Reading a designed interface on a Rho termination factor-like N-terminal domain

The target has only one tryptophan in its whole sequence, and it lies in the patch where this binder sits. Around it are greasy side chains, two glycines in a loop, and a good many charged residues, positive and negative. A binder here has to fill the greasy parts and match the charges. The target is a Rho termination factor-like N-terminal domain-containing protein, and the sequence shown may be one domain of it.

Target sequence: MPARENLPSTIARSPQKAQDTYAETLDSAIAQYGDGERAHRTALASLKHSFEKVGDHWEPKEQRGPSDEQAERGAADTALPTAGGVDANASKQHLLEVAKRLDVRGRSRMTKDELVEAIGKANDAESRRTLKAEREE

The binder is a small protein of 64 residues with three helices.

Starting binder: SLERIILEVVKQVQMDYYDLHGFNLSEKDYKRVVKIALKKLKKKGIKAAGSEAYRMIKKIAKNQ

Modelled complex:
């Protein structure tokens, strides 16, 4: 079954280009590895080259390229932890803008590394709220 | 050790699943996934253990 018909929920909430990037890679990865963890991790790594997680969905990142070691090394061979979709290579100014959209308190005093961590936590909180809201419908 | 390896494997699979679906395992379910994935690691290796963890997380998420 084509991946476009069963997109993961965070990707389904994202722009068409993010959906296309994930779905095309996932279809190829399923054909190669079967439908499982490896296929989905491969497609996720491809997505992270061009997109970053903001809240409960994905948006185009400031500059294309690997956001973390997983994306840099390619999906097939990576076993390293990911940064949860946050673009750790973005400028501090970009990270502050994302943090502001997510209402991260104290963001102006944070280092770049602290911003990456805080954005990750804010993304987690937003995802939990979205899942709770979806369950209650 | 195999125990340390499986903890990192399951952590990565959970993080990937969270990125895709926004779902996090409870502590109880996380421990259950680790236990079963460790058995798979011993029998079939790391790739099989990761696949088993992913399958379990997906099933648990669907039962919510």

The tryptophan is the target's Trp58. In the starting design, binder Asp19 on helix 1 touches it, along with target Leu44 and Gly84, and forms a salt bridge with target Lys48. Next door, binder Leu20 sits among target Pro8, Tyr22 and Leu44. Helix 3 of the binder reaches the target's Glu37 through Tyr54.

Structures and outcomes alike are computed here, not measured, so every effect on binding is a prediction. Each step tries one or two mutations on the best design so far, called the baseline. Try to guess each answer before reading it.

What happens with Tyr54→Trp? Binder Tyr54, on helix 3, rests against the target's Glu37 and touches little else.

Result: The mutant is expected to be a much stronger binder, and it becomes the new baseline. Trp54 still touches target Glu37 and now reaches His40 and Arg41 too. Elsewhere, binder Leu20 gains contact with target Ile11, while binder Asn24 loses a hydrogen bond to target Asp124. A likely reason for the gain is size: the larger aromatic side chain covers more of the target's surface.

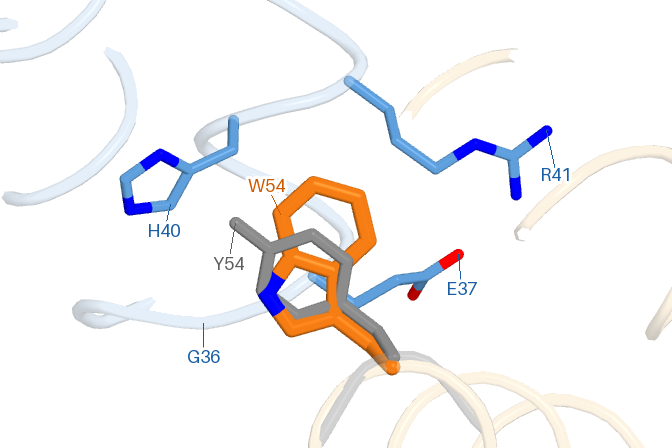
Binder Tyr54→Trp beside target Gly36, Glu37, His40 and Arg41, with the old side chain in gray, the new one in orange and the target's residues in blue. Only one of the repeated predictions is pictured each time, with dashes for its possible hydrogen bonds; the discussion ignores those that don't recur across predictions.

What does Lys47→Asp/Trp54→Tyr do? Binder Lys47, on helix 3, lies near target Arg38, positive beside positive. Trp54 covers target Glu37, His40 and Arg41.

Result: The double mutant is inferior by the score, and the baseline stays. Tyr54 keeps target Glu37 and His40 but loses Arg41. Asp47 makes only slight contact with Arg38, and binder Asp16 loses its salt bridge with Arg41. The smaller aromatic ring probably accounts for some of the loss, though the share due to Asp47 can't be separated.

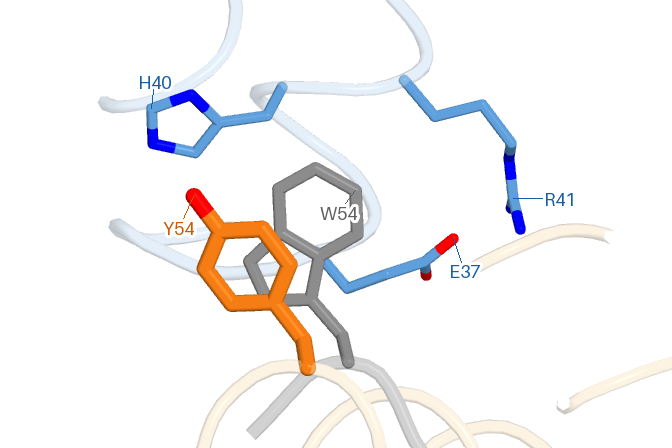
Binder Trp54→Tyr beside target Glu37, His40 and Arg41.

Can helix 1 accept Tyr18→Trp/Leu20→Lys? Binder Tyr18 hydrogen-bonds to target Asp124 and also touches Ser127. Leu20 sits among target Pro8, Ile11, Tyr22 and Leu44, while its backbone hydrogen-bonds to Thr10.

Result: Predicted affinity falls sharply, and the baseline is unchanged. The model gives no trustworthy placement for the mutant, so there are no new contacts to read. One plausible cause is the lysine, which puts a charge where a greasy side chain was surrounded by mostly nonpolar neighbors. What Trp18 contributes remains unknown.

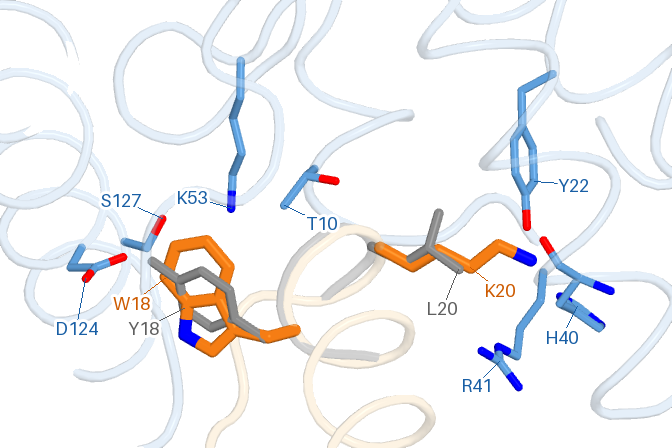
Binder Tyr18→Trp/Leu20→Lys, laid onto the earlier design's pose, near target Thr10, Tyr22, His40, Arg41, Lys53, Asp124 and Ser127.

Does a bigger side chain help at the end of helix 3, with Ala61→Tyr? The backbone of binder Ala61 hydrogen-bonds to target Arg135.

Result: There is next to no predicted change, so the mutation isn't carried forward. Tyr61 keeps the backbone hydrogen bond and adds side-chain contact with Arg135. Binder Leu20 gains a backbone hydrogen bond with target Ser9 but loses Ile11, and binder Trp54 loses Arg41. The added contact may simply be offset by those losses.

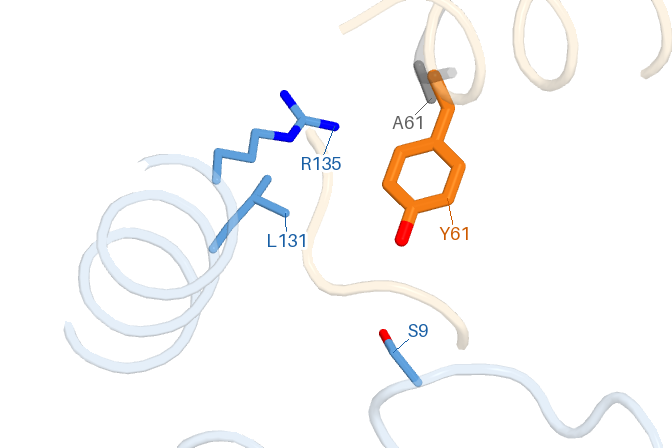
Binder Ala61→Tyr near target Ser9, Leu131 and Arg135.

What about Gln64→Leu, at the last residue of the chain? Binder Gln64 lies against target Arg135.

Result: This single mutation is predicted to destabilize the complex badly, and the baseline holds. The model no longer settles on a dependable arrangement. Gln64 has just one listed contact, so the contacts don't explain a drop of this size.

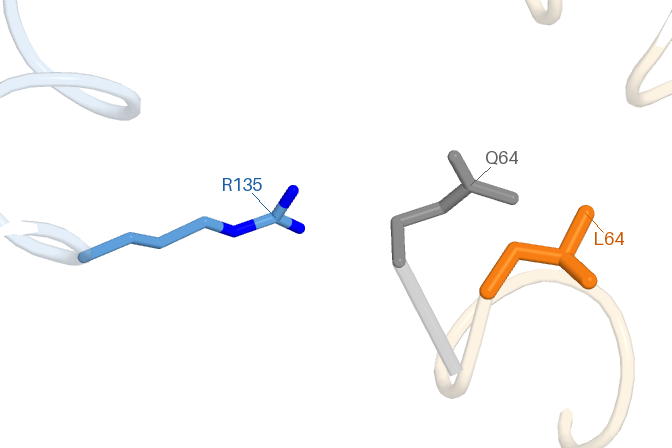
Binder Gln64→Leu beside target Arg135.

Is Leu20→Phe/His21→Arg tolerated? Leu20 has the same greasy surroundings as before. Its neighbor His21 touches target Pro8, and its backbone hydrogen-bonds to Ser9.

Result: A large predicted loss follows, and the mutations are dropped. Once more the mutant has no reliable pose. Phenylalanine is as greasy as leucine but larger, so the space around residue 20 may be too tight for it. Arg21 could share the blame.

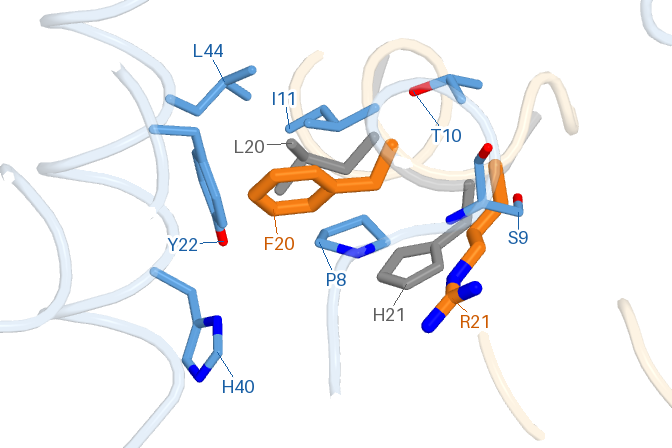
Binder Leu20→Phe/His21→Arg near target Pro8, Ser9, Thr10, Ile11, Tyr22, His40 and Leu44.

How does Asp16→Glu/Lys47→Leu fare? Binder Asp16, on helix 1, touches target Arg41 and Leu44 and forms a salt bridge with Arg41. Lys47 still sits near target Arg38.

Result: The pair is expected to be a far weaker binder, and the baseline remains. Glu16 keeps every contact that Asp16 had, while Leu47 has no lasting contact with the target. The contacts don't show why the loss is so large, or which mutation causes it.

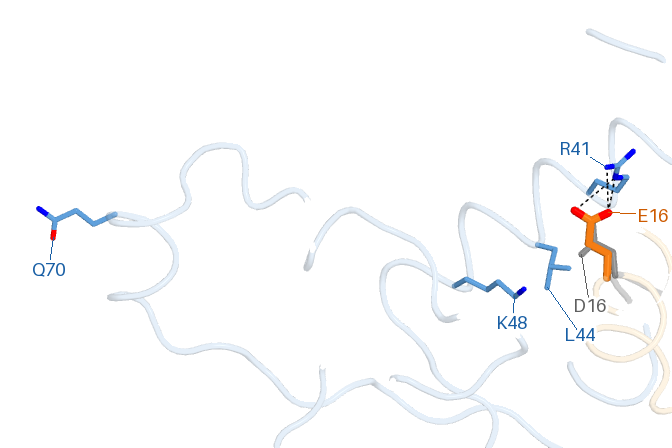
Binder Asp16→Glu near target Arg41, Leu44, Lys48 and Gln70.

And Asp16→Glu alone? The charge stays the same, and the side chain grows by one carbon. The old contacts are those with target Arg41 and Leu44.

Result: Alone it is also far inferior by the score, so it is not kept. Glu16 keeps the salt bridge with Arg41 and the contact with Leu44, but it now lies near target Glu37, negative beside negative. Binder Trp54 loses its contact with Arg41. The extra length is the likely problem, since the charge itself hasn't changed.

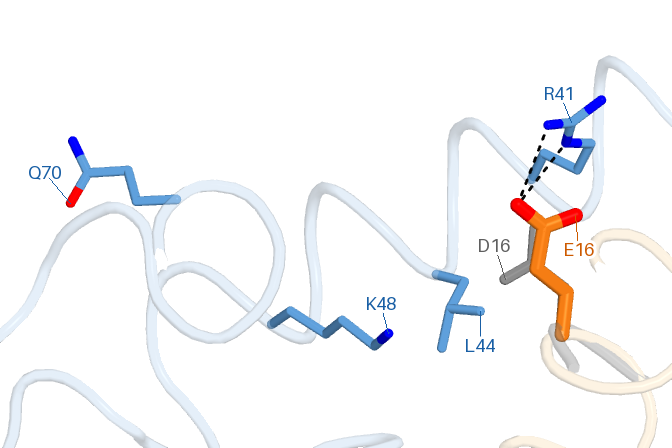
Binder Asp16→Glu, as a single mutation, near target Arg41, Leu44, Lys48 and Gln70.

Do two greasier residues help, as in Lys11→Ile/Gln64→Phe? Binder Lys11, on helix 1, has no lasting contact with the target. Gln64 rests on target Arg135.

Result: Predicted affinity falls steeply, and the baseline stays in place. Yet the contacts look richer: binder Ile11 meets target Pro81, and Phe64 touches Leu131 while its backbone hydrogen-bonds to Arg135. Nothing in these contacts explains the loss, a reminder that more contacts needn't mean better predicted binding.

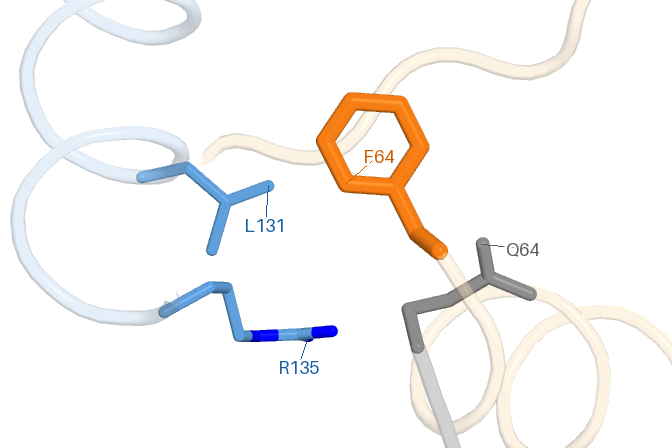
Binder Gln64→Phe beside target Leu131 and Arg135.

What comes of Glu8→Arg/His21→Asp? Binder Glu8 makes no lasting contact. His21 touches target Pro8 and hydrogen-bonds to Ser9 through its backbone.

Result: The complex is predicted to be strongly destabilized, and neither mutation is carried on. Arg8 still touches nothing. Asp21 hydrogen-bonds to Ser9, including its backbone, but gives up Pro8, and binder Asn24 regains a hydrogen bond to target Asp124. Swapping a ring for a small charged group beside a proline may be part of the cause, though Arg8 was changed at the same time.

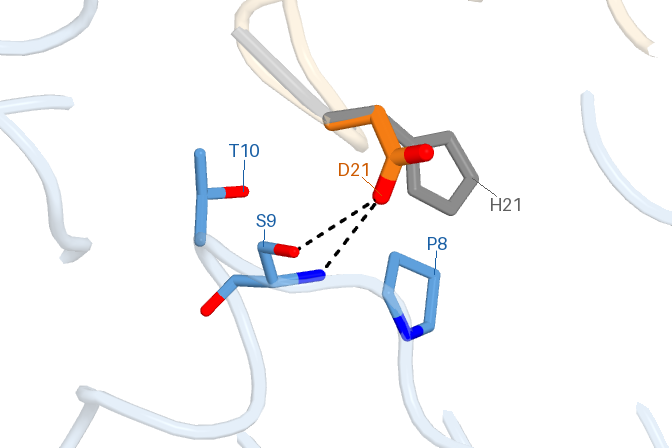
Binder His21→Asp near target Pro8, Ser9 and Thr10.

Does Glu8→Asp/Lys11→Gly matter, when neither old residue has a lasting contact with the target?

Result: It does, with a plain predicted loss, and the baseline is kept. Asp8 and Gly11 don't touch the target either. The contacts offer no explanation, and the two mutations can't be told apart.

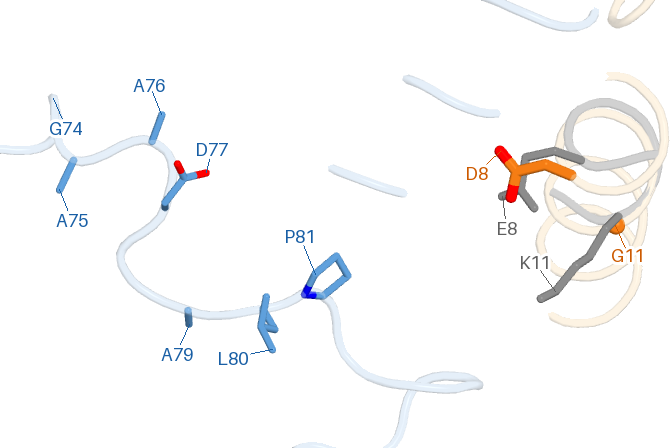
Binder Glu8→Asp/Lys11→Gly near target Gly74, Ala75, Ala76, Asp77, Ala79, Leu80 and Pro81.

What does Asn24→Lys/Tyr30→Phe do? In the baseline, neither binder Asn24, in the loop after helix 1, nor Tyr30, on helix 2, has a lasting contact with the target.

Result: The double mutant is superior by the score and becomes the new baseline. Lys24 forms a salt bridge with target Asp124, while Phe30 still touches nothing. Pairing opposite charges is a reasonable explanation, but any part played by Phe30 can't be ruled out.

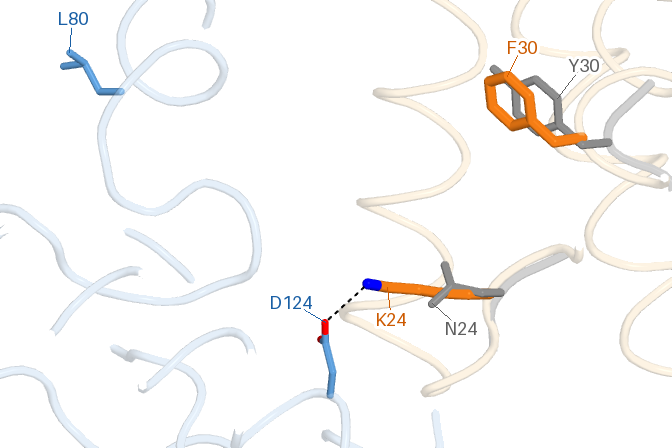
Binder Asn24→Lys/Tyr30→Phe near target Leu80 and Asp124.

Could Tyr18→His/Leu20→Arg work? Tyr18 hydrogen-bonds to target Asp124, including its backbone, and touches Ser127. Leu20 keeps its place among Pro8, Ile11, Tyr22 and Leu44.

Result: The mutant is expected to bind much more weakly, so the baseline is untouched. The model can't place it with any confidence. Arginine at position 20 brings both bulk and charge into greasy surroundings, which probably hurts, but His18 isn't tested separately.

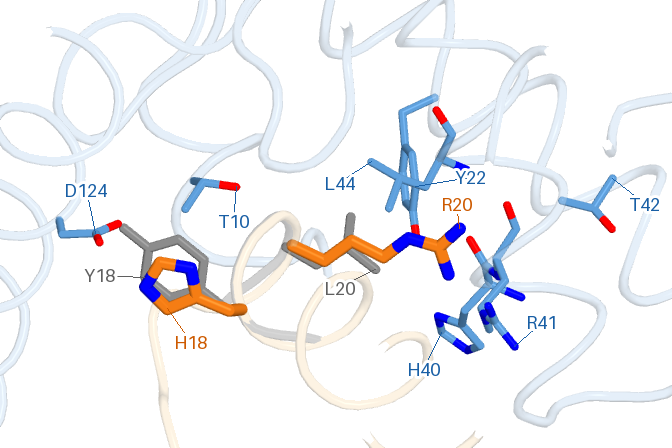
Binder Leu20→Arg/Tyr18→His, laid onto the earlier design's pose, near target Thr10, Tyr22, His40, Arg41, Thr42, Leu44 and Asp124.

Is Val13→Asp/Gln64→Tyr a good trade? Binder Val13, on helix 1, only grazes target Glu37 and Arg41. Gln64 lies against Arg135.

Result: The predicted loss is large, and the mutations are set aside. Asp13 does gain a salt bridge with Arg41, and Tyr64 keeps Arg135 and adds a backbone hydrogen bond to it. Binder Trp54, however, loses Arg41. Asp13 also brings a negative charge close to target Glu37, which may count against it; the contribution of Tyr64 is unclear.

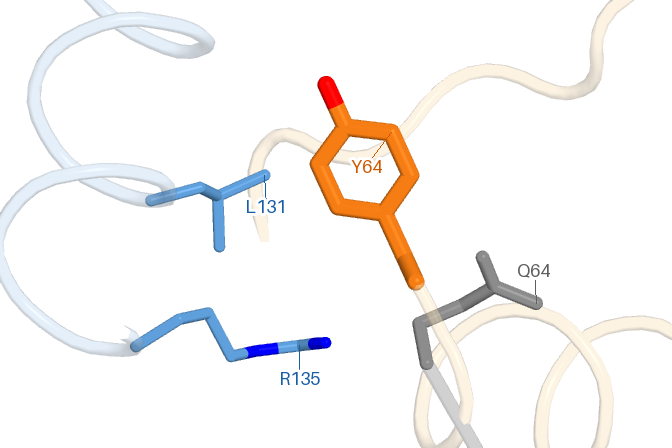
Binder Gln64→Tyr beside target Leu131 and Arg135.

How about Met15→Glu? Binder Met15, on helix 1, lies against target Gly84.

Result: This one mutation brings a steep fall in predicted affinity, and the baseline carries on. No firm pose comes out of the model. A likely reason is that glutamate puts a charge next to a glycine, which has no side chain to pair with it.

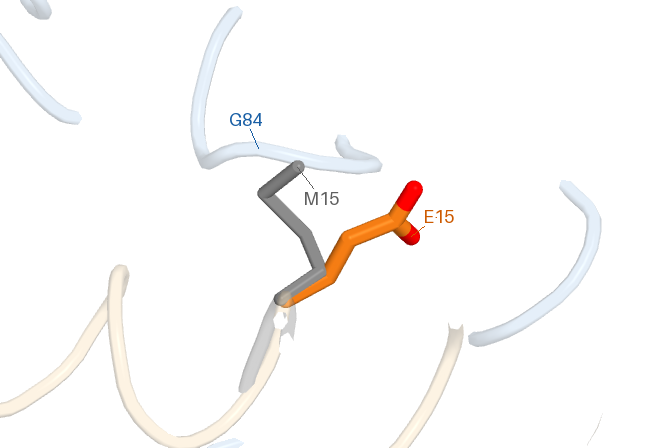
Binder Met15→Glu, laid onto the earlier design's pose, beside target Gly84.

What if the charge is reversed, in Asp16→Arg/Leu20→Ser? Asp16 holds its salt bridge with target Arg41 and touches Leu44. Leu20 fills the same greasy spot as before.

Result: The double mutant is far inferior by the score, and the baseline survives. Its placement is too uncertain to interpret. Arg16 would put a positive charge where a negative one had faced Arg41, a probable source of trouble, though losing Leu20 could matter as much.

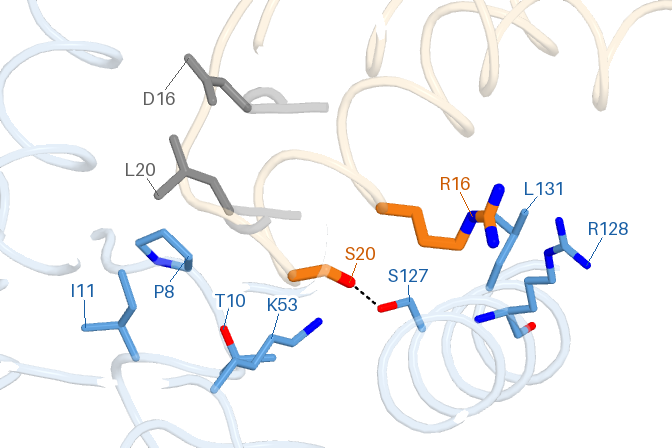
Binder Leu20→Ser/Asp16→Arg near target Pro8, Thr10, Ile11, Lys53, Ser127, Arg128 and Leu131.

What does Tyr18→Arg/Gly50→Ala bring? Tyr18 touches target Asp124 and Ser127 and hydrogen-bonds to Asp124. Binder Gly50, on helix 3, comes only lightly against Glu37.

Result: The change is predicted to stabilize the complex, a plain gain, and it becomes the new baseline. Arg18 forms a salt bridge with Asp124, and Ala50 lightly meets Glu37 and Arg41. Binder Asp16 adds a salt bridge with target Lys48. There are losses as well: Lys24 gives up its salt bridge with Asp124 and now lies near Arg128, His21 loses its backbone hydrogen bond to Ser9, and Gln64 loses Arg135. The charge match at Asp124 is a likely contributor, with Ala50's share unknown.

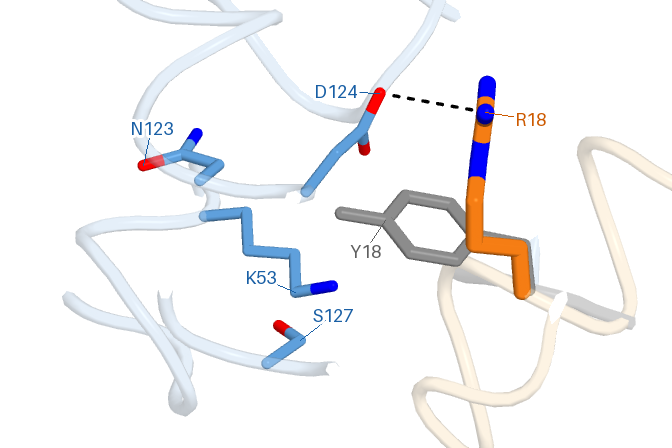
Binder Tyr18→Arg near target Lys53, Asn123, Asp124 and Ser127.

Can Asp19 be lengthened, in Asp19→Glu/Lys62→Asn? Asp19 touches target Leu44, Trp58 and Gly84, forms a salt bridge with Lys48, and hydrogen-bonds to Thr10 and Lys53 through its backbone. It also sits near Asp124, a like charge. Binder Lys62 has no lasting contact.

Result: The pair is expected to be a weaker binder, and the baseline stays. Glu19 keeps the Lys48 salt bridge and both backbone hydrogen bonds, and its side chain hydrogen-bonds to the backbone of Gly84. It loses Leu44 and Trp58, however, and binder Asp16 loses Lys48. Asn62 touches nothing. The longer side chain probably fits less well here.

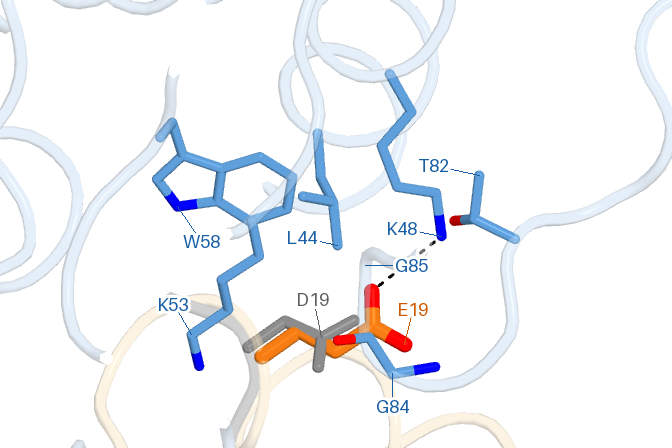
Binder Asp19→Glu near target Leu44, Lys48, Lys53, Trp58, Thr82, Gly84 and Gly85.

The best design overall is therefore the one carrying Tyr18→Arg, Asn24→Lys, Tyr30→Phe, Gly50→Ala and Tyr54→Trp. It is predicted to bind far better than the starting design, and its modelled interface is a confident one.

Final binder: SLERIILEVVKQVQMDYRDLHGFKLSEKDFKRVVKIALKKLKKKGIKAAASEAWRMIKKIAKNQ

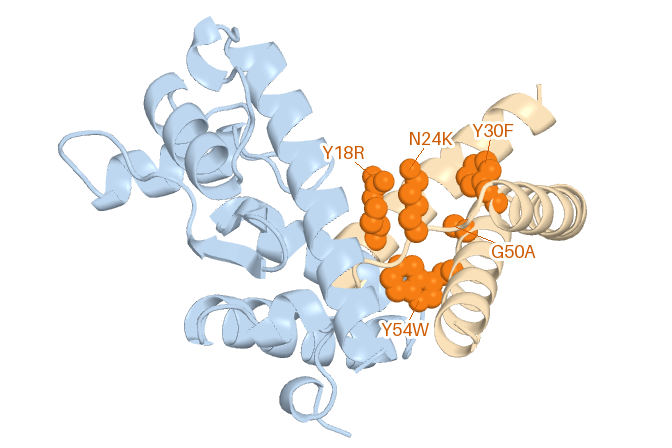
The whole final complex, with the target in pale blue, the binder in pale orange, and the side chains that differ from the start as orange spheres.

What does this target want from a binder? The predictions favor a greasy, leucine-sized side chain at binder position 20, among target Pro8, Ile11, Tyr22 and Leu44. Lysine, arginine, serine and phenylalanine all come out far worse there, though always alongside a second mutation.

They favor short, negative side chains at positions 16 and 19, facing target Arg41 and Lys48. Lengthening Asp16 is costly even by itself; for Asp19 the evidence is shared with Lys62→Asn. At position 54 they favor a broad aromatic, with tryptophan ahead of tyrosine over target Glu37, His40 and Arg41.

Near target Asp124, a positive side chain looks useful at position 18, and perhaps at 24, but both gains came with partner mutations. Position 15 is best left uncharged beside Gly84. Gln64 is best left alone too, for reasons the contacts don't reveal.

The things to avoid are charge in the greasy spot around Leu20, extra length at Asp16, and judging a mutation by its contact count. Several mutants here keep or add contacts and are still predicted to bind worse.